Designing a minibinder against a Crp/Fnr family regulator

The binder covers a patch of strands and neighboring loops on a Crp/Fnr family transcriptional regulator from Jatrophihabitans. The sequence shown may be just one domain of that protein. Every structure and binding effect described here is a computed prediction, not a measurement.

Target: MPGEKSRLVSELADYATFADCSKSDITALVDAGGRFTLPAGWPLVQEGIPADACYVLTEGTALVFSQREQIAEIGAGDLVGETTLLGGGQRTATVTSSSRVAGLRVENDALKPVLDKHPKLAEAFRAVYDAHQR

Starting binder, 70 residues: MSLIDEDMEEMLKRQKKSGKEFKKFDKEERKSFLKFAKEYAKKVAKLTDSKKLKKRMKKLVDKLEKLDNQ

Predicted complex (target, then binder):
């Protein structure tokens, strides 16, 4: 029977972030991680604390702060935590839930082998990283 | 060290405010949040130079483990 992971694959496949990824790419991403949920007011990543996981939001909103100033709002379809994964551990911003949020959480150690095997997925993560560096 | 301490004190205040939302979580959502909260508290305990904050985070981990083991 289709399960929660199958639904999550379908949701992620429709996001612009993963537009060039196949269903096989996204299935591998989902299989490497699990669902997460946080109430409002919790950091997904925080300046000064190295992230050890990446998050793909499917529900809710989060606020992005740099040096305590709000610089963005993100929501469903957005990727969080890629800076530590791709940039070597440097923090750039705090991302804090502003509502209940939910989505996919993948630990970086589990994600790296998936990206090695799935070039279109790696390209998607790199594109997000490059966009955030501007 | 004080930036991490200040950020953690603010997060603890937000955690208290979010307790009502946590009560509405289903079983899977509660497990997800408790795992996240424990991992975050352990990281803070490792990073902080504050003896007081380190002790508070270790107590929080113990409390969260008891909730998780209900």
């Amino acid at each position: 029977m289709p399960g929660e992971k199958s639904r999550l694959v379908s949701e992620l496949a429709d996001y612009a972030t993963f537009a060039d990824c196949s269903k096989s790419d996204i299935t591998a991403l989902v299989d490497a991680g699990g669902r997460f949920t946080l109430p409002a007011g919790w950091p997904l990543v925080q300046e000064g604390i190295p992230a050890d996981a990446c998050y793909v939001l499917t529900e809710g909103t989060a606020l992005v702060f740099s040096q305590r100033e709000q610089i963005a709002e993100i929501g469903a379809g957005d990727l969080v935590g890629e800076t530590t994964l791709l940039g070597g551990g440097q923090r750039t911003a705090t991302v804090t839930s502003s509502s209940r949020v939910a989505g996919l959480r993948v630990e970086n150690d589990a994600l790296k082998p998936v990206l090695d095997k799935h070039p279109k997925l790696a390209e998607a993560f790199r594109a997000v990283y490059d966009a955030h560096q501007r | 060290m004080s930036l991490i301490d200040e950020d953690m004190e603010e997060m603890l205040k937000r955690q208290k405010k979010s307790g009502k939302e946590f009560k509405k979580f289903d079983k899977e959502e509660r497990k997800s949040f408790l795992k996240f909260a424990k991992e975050y508290a352990k990281k803070v305990a490792k990073l902080t130079d504050s003896k007081k904050l380190k002790k508070r985070m270790k107590k929080l981990v113990d409390k969260l483990e008891k909730l998780d083991n209900q």

The binder meets this surface with its first two helices and the loop between them. At the start, its M11, Q15, S18, F33, F36 and A37 surround target W42, while its E6, D7, E29 and E39 form salt bridges with target arginines. Each trial makes one or more swaps in the working design, the best binder so far, and is judged against it.

Should the binder carry L3S+F25I+A37E, its predicted affinity will fall. L3 in helix 1 only grazes target R68, but F25 in the loop lies against target T37, L38, P39 and R100, and A37 in helix 2 touches target W42. The variant has no reliable placement. Losing the broad ring or putting a charge beside tryptophan could each be responsible.

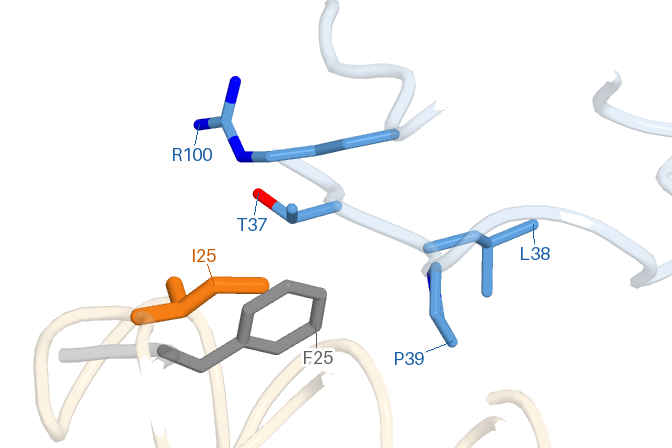
F25I by target T37, L38, P39 and R100, with the variant laid onto the earlier pose; the old side chain is gray, the new one orange and the target's residues blue. Throughout, dashed lines are the polar contacts of just the one model drawn; the text goes by what most predictions agree on, which may be fewer bonds.

M11Q: a better binder, by prediction. The methionine in helix 1 rests on target W42, whereas glutamine lies against target P43 and hydrogen-bonds to target T96. Binder R14 also gains contact with target F65. The swap is made alone and so earns the credit, probably because an amide suits this partly polar spot. It enters the working design.

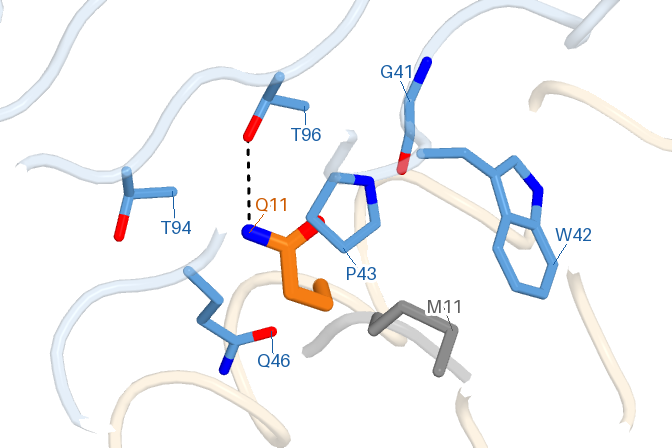
M11Q with target G41, W42, P43, Q46, T94 and T96.

Our calculations indicate that Q15I+E21V disfavors complex formation. In helix 1, Q15 lies against target W42, and E21 touches target P39 and hydrogen-bonds to the backbone of target A40. The variant cannot be placed with confidence. Short, branched hydrocarbons may be poor substitutes for these flexible polar side chains.

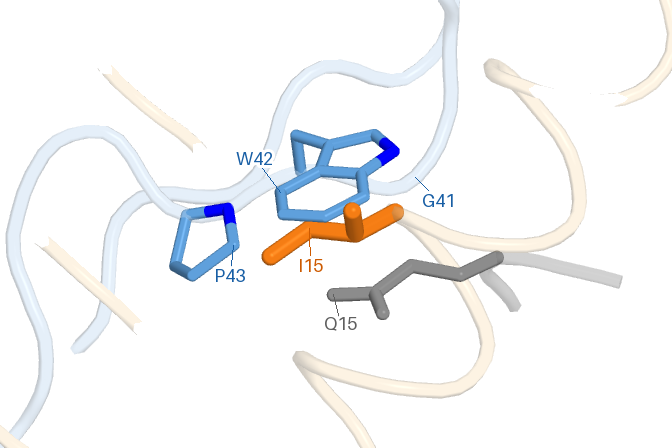
Q15I near target G41, W42 and P43, with the variant laid onto the earlier pose.

With I4Y+F33Y, the binder's affinity is expected to drop. I4 in helix 1 sits against target G48 and I49, and F33 in helix 2 against target P39 and W42. No dependable complex emerges. Both swaps add bulk and a hydroxyl at nonpolar contacts, so crowding is plausible.

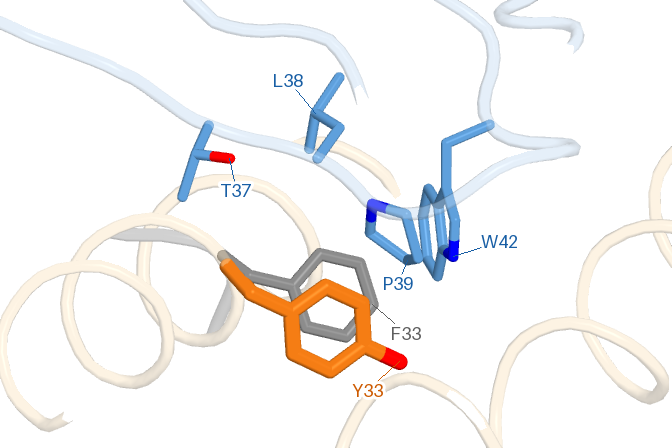
F33Y with target T37, L38, P39 and W42.

E6F+E39D: essentially no change in predicted binding. Binder position 6 trades a backbone hydrogen bond with target R68 for a ring resting on that arginine. In helix 2, the shorter aspartate loses E39's salt bridge to target R105. Either the effects cancel or neither matters much, and the working design stays as it is.

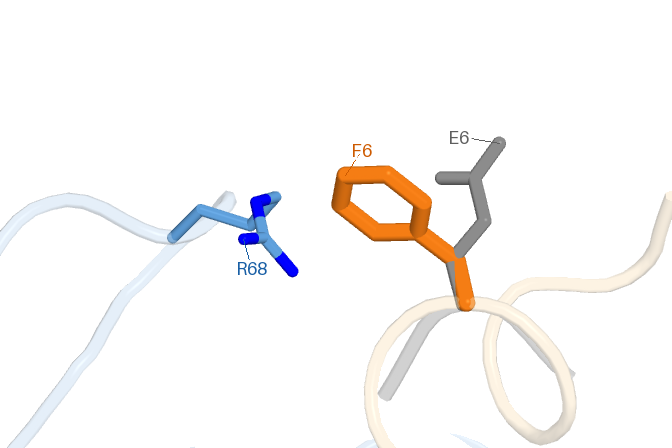
E6F beside target R68.

The calculations indicate that F36E works against complex formation. F36 in helix 2 nestles among target L38, W42, P43, L44 and Y55, and with glutamate there the binder's position becomes uncertain. In this version of the binder, the charged side chain apparently cannot make up for the lost ring.

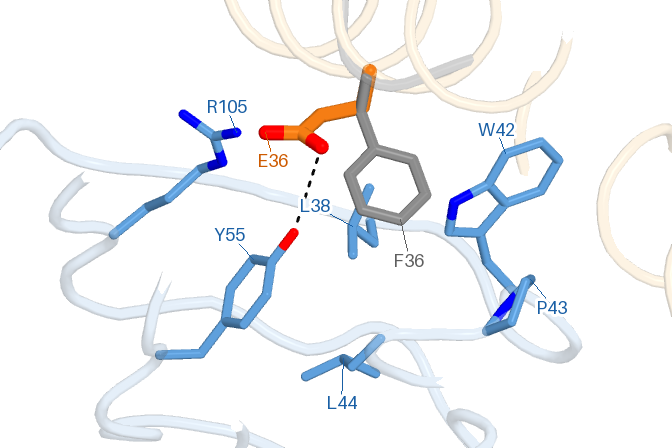
F36E among target L38, W42, P43, L44, Y55 and R105.

Should the binder carry D7E+E21L+E39G, its computed affinity will decline. D7 in helix 1 touches target Q46 and sits near the like charge of target E47, and glutamate keeps that charge. The other swaps remove the side chains that bond to target A40 and R105, and glycine may loosen helix 2. With no trustworthy pose, the causes cannot be separated.

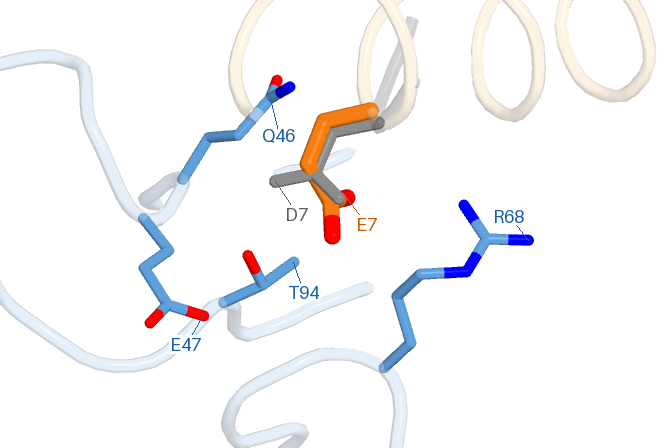
D7E with target Q46, E47, R68 and T94.

E10V+F25W+E29R: a far worse binder, by prediction. E10 in helix 1 and E29 in helix 2 form salt bridges with target R68 and R100, respectively. The swaps remove both acids, put a positive charge by R100 and enlarge the F25 ring beside it. The variant finds no convincing pose, and lost charge pairing is a likely contributor.

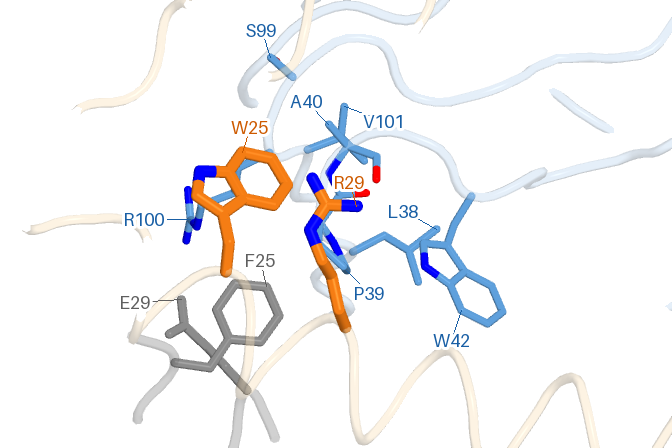
F25W+E29R by target L38, P39, W42 and R100, with the variant laid onto the earlier pose.

Our calculations indicate that S18G+F33W strongly disfavors the complex. S18 in helix 1 touches target P39 and hydrogen-bonds to target W42, and binder F33 contacts the same pair. No reliable arrangement results. Glycine may leave a gap and weaken the helix, while tryptophan may be too large.

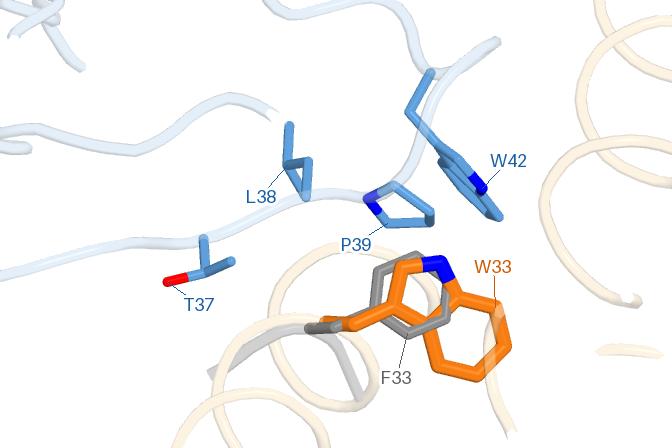
F33W with target T37, L38, P39 and W42.

Give the binder I4Y+E29F and its predicted affinity falls sharply. Tyrosine again replaces I4 beside target G48 and I49, while phenylalanine replaces the acid that touches target T37 and pairs with target R100. The pose is unresolved. Both trials that remove E29 have fared very badly, suggesting that its charge matters, though neither tests it alone.

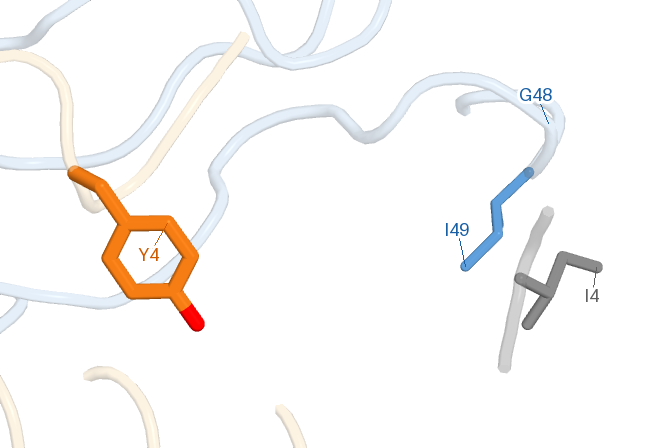
I4Y by target G48 and I49, with the variant laid onto the earlier pose.

R14Q+Y40F: a weaker binder in the model. In helix 1, glutamine keeps R14's contact with target G41 but loses target F65. In helix 2, phenylalanine still touches target P43 but, lacking the hydroxyl, gives up Y40's hydrogen bond to target Q46. Binder Q11 also loses its bond to target T96. A new salt bridge from binder D7 to target R68 apparently does not compensate.

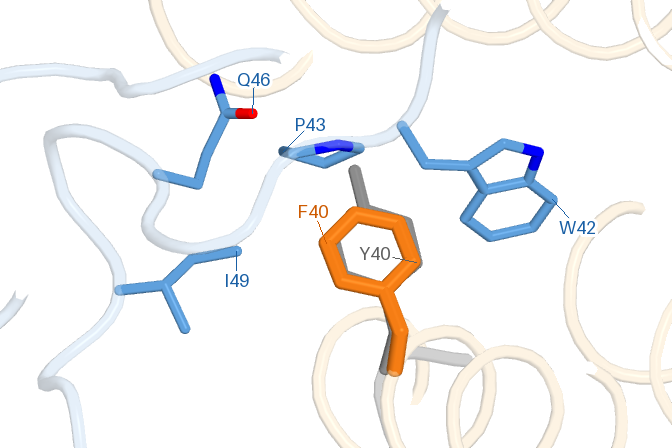
Y40F with target W42, P43, Q46 and I49.

The calculations indicate that D7T+S18E weighs heavily against complex formation. Threonine removes the binder's charge near target E47, but glutamate brings a longer, charged side chain to the spot where S18 meets target P39 and W42. The variant has no credible placement. A charge against those rings is a reasonable suspect.

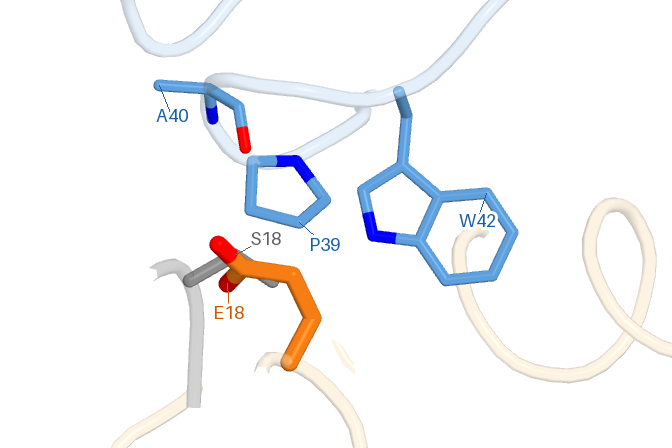
S18E with target P39, A40 and W42.

Should the binder carry S18V+F36E, its predicted affinity will rise. Valine gives up serine's hydrogen bond to target W42 but stays against target P39. E36 touches target L38, hydrogen-bonds to target Y55 and forms a salt bridge with target R105. Binder M8 gains target I49, and binder K43 bonds to the backbone of target P50. F36E alone was unfavorable in this same working design, so V18 makes the difference, perhaps by providing a nonpolar anchor that lets the glutamate settle among polar partners. Both swaps are kept.

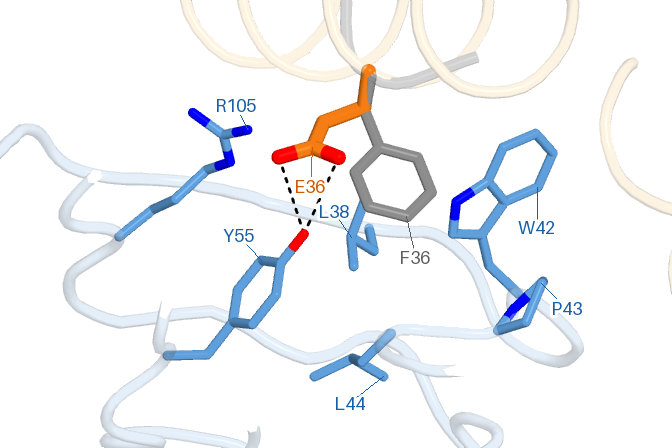
F36E with target L38, W42, P43, L44, Y55 and R105.

R14K+N69A: an improvement in predicted binding. Binder position 14 keeps its positive charge and trades contact with target F65 for target G41. Position 69, in helix 3, has no steady contact before or after. The contacts do not really explain the gain, but both swaps join the working design.

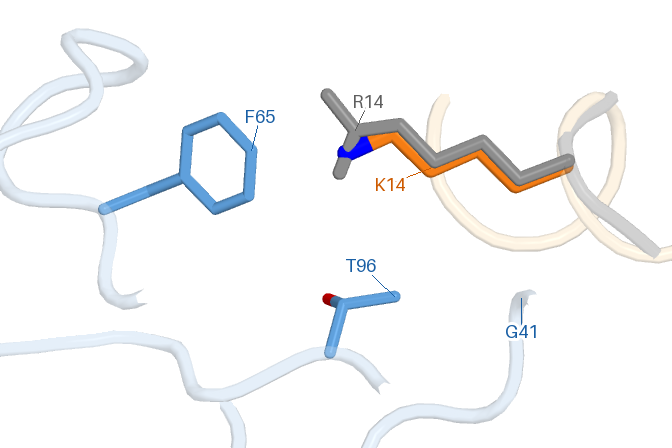
R14K with target G41, F65 and T96.

Our calculations indicate that E21N+E28D+K35H favors complex formation. N21 lets go of target P39 and A40. In helix 2, D28 gains contact with target T37, and the mostly neutral H35 replaces a lysine near target R105, which may ease repulsion. The pose also shifts: binder K14 now touches target P43 and hydrogen-bonds to target Q46, while binder Q11 loses its bond to target T96. No single swap can take the credit, and all three are carried forward.

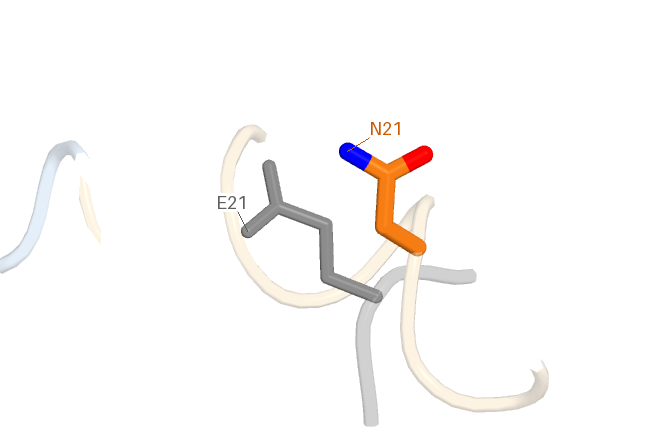
E21N, with the old binder laid onto the new pose and no target residue close enough to draw.

With D26E+Y40E, affinity is expected to fall steeply. D26 in the binder's loop forms a salt bridge with target R100, and Y40 now only brushes target I49. The variant yields no dependable pose. A longer acid may spoil the loop's geometry, or a charge may be unwelcome beside isoleucine.

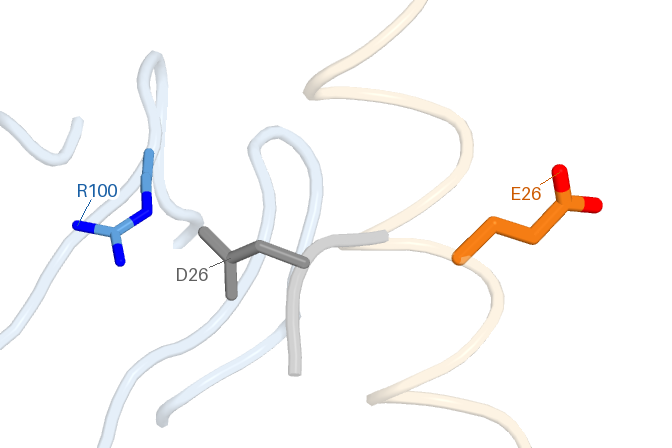
D26E by target R100, with the variant laid onto the earlier pose.

I4L+E6K+F33V: a stronger binder, by prediction. L4 lightly touches target G48 and I49, and position 6 has no steady contact before or after. V33 meets both target P39 and W42, whereas F33 in the shifted pose reaches only W42. Binder E29 and E36 gain contact with target T37 and Y55, respectively. A smaller side chain may let helix 2 sit closer, consistent with the poor showing of tyrosine and tryptophan here, though none was tested alone. All three swaps are kept.

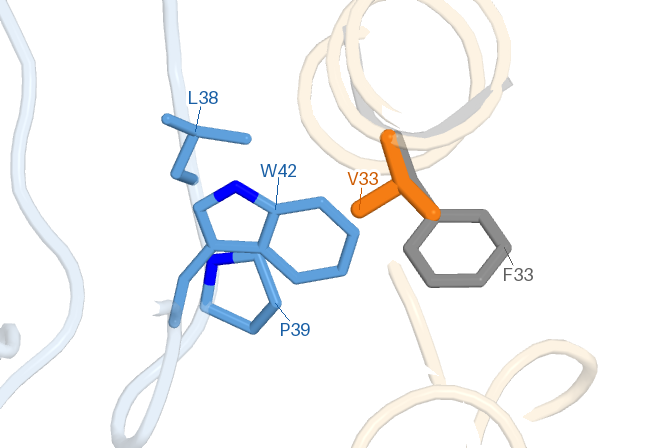
F33V with target L38, P39 and W42.

The calculations indicate that K14V+Y40H strongly disfavors the complex. V14 touches target W42 but gives up lysine's contact with target P43 and hydrogen bond to target Q46, and H40 loses the light contact with target I49. Binder M8 and Q11 lose their hold on the same target loop. This suggests that the whole region loosens, despite a new salt bridge from binder D28 to target R100.

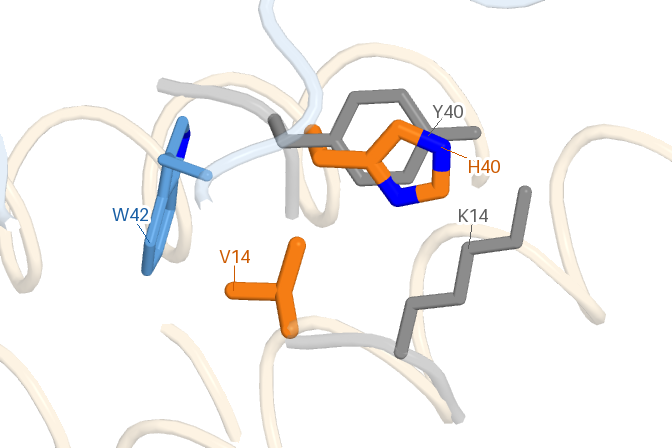
K14V+Y40H with target W42, the old binder laid onto the new pose.

Should the binder carry D7N+E39A, its computed affinity will increase. N7 stays against target I49 and adds a hydrogen bond to the backbone of target E47. An amide can donate that bond where aspartate cannot, and brings no negative charge near E47. Binder position 39 has no steady contact either way, so N7 is the likelier cause, though it is not isolated. Both swaps are kept.

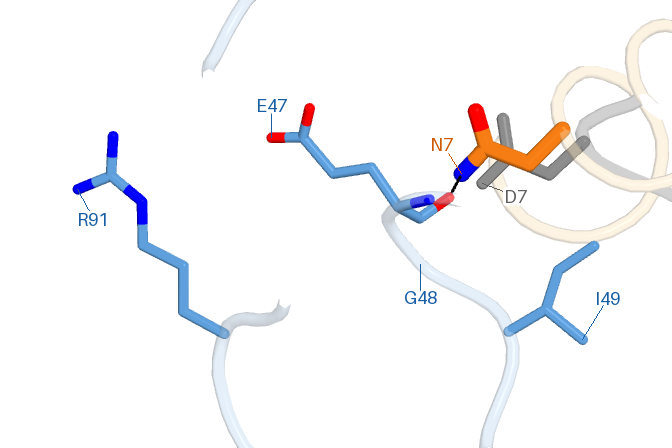
D7N with target E47, G48, I49 and R91.

This last working design is the best overall, predicted to bind far better than the start, with a confidently modelled interface.

Final binder: MSLLDKNMEEQLKKQKKVGKNFKKFDKDERKSVLHEAKAYAKKVAKLTDSKKLKKRMKKLVDKLEKLDAQ

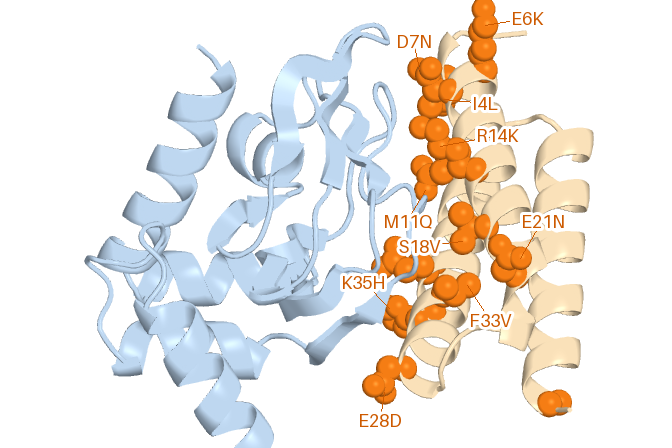
The final complex, with the target pale blue, the binder pale orange and side chains that differ from the start as orange spheres.

On this target, the predictions favor compact nonpolar side chains over P39 and W42, supplied by binder V18 and V33, with F25 and Q15 alongside. Along the target loop from P43 to I49, they favor polar side chains at binder N7, Q11 and K14, with M8 and Y40 against target I49. Around the rim they favor complementary charges: binder E10 for target R68, D26 and E29 for target R100, and K43 for target D52. Binder E36 suits target Y55 and R105, but was favorable only together with V18.

The predictions argue against larger rings at binder positions 4 and 33, glycine or glutamate at 18, and replacing F25, E29 or Y40. Most of these warnings come from combined swaps, so they are weaker guides than a swap tested alone.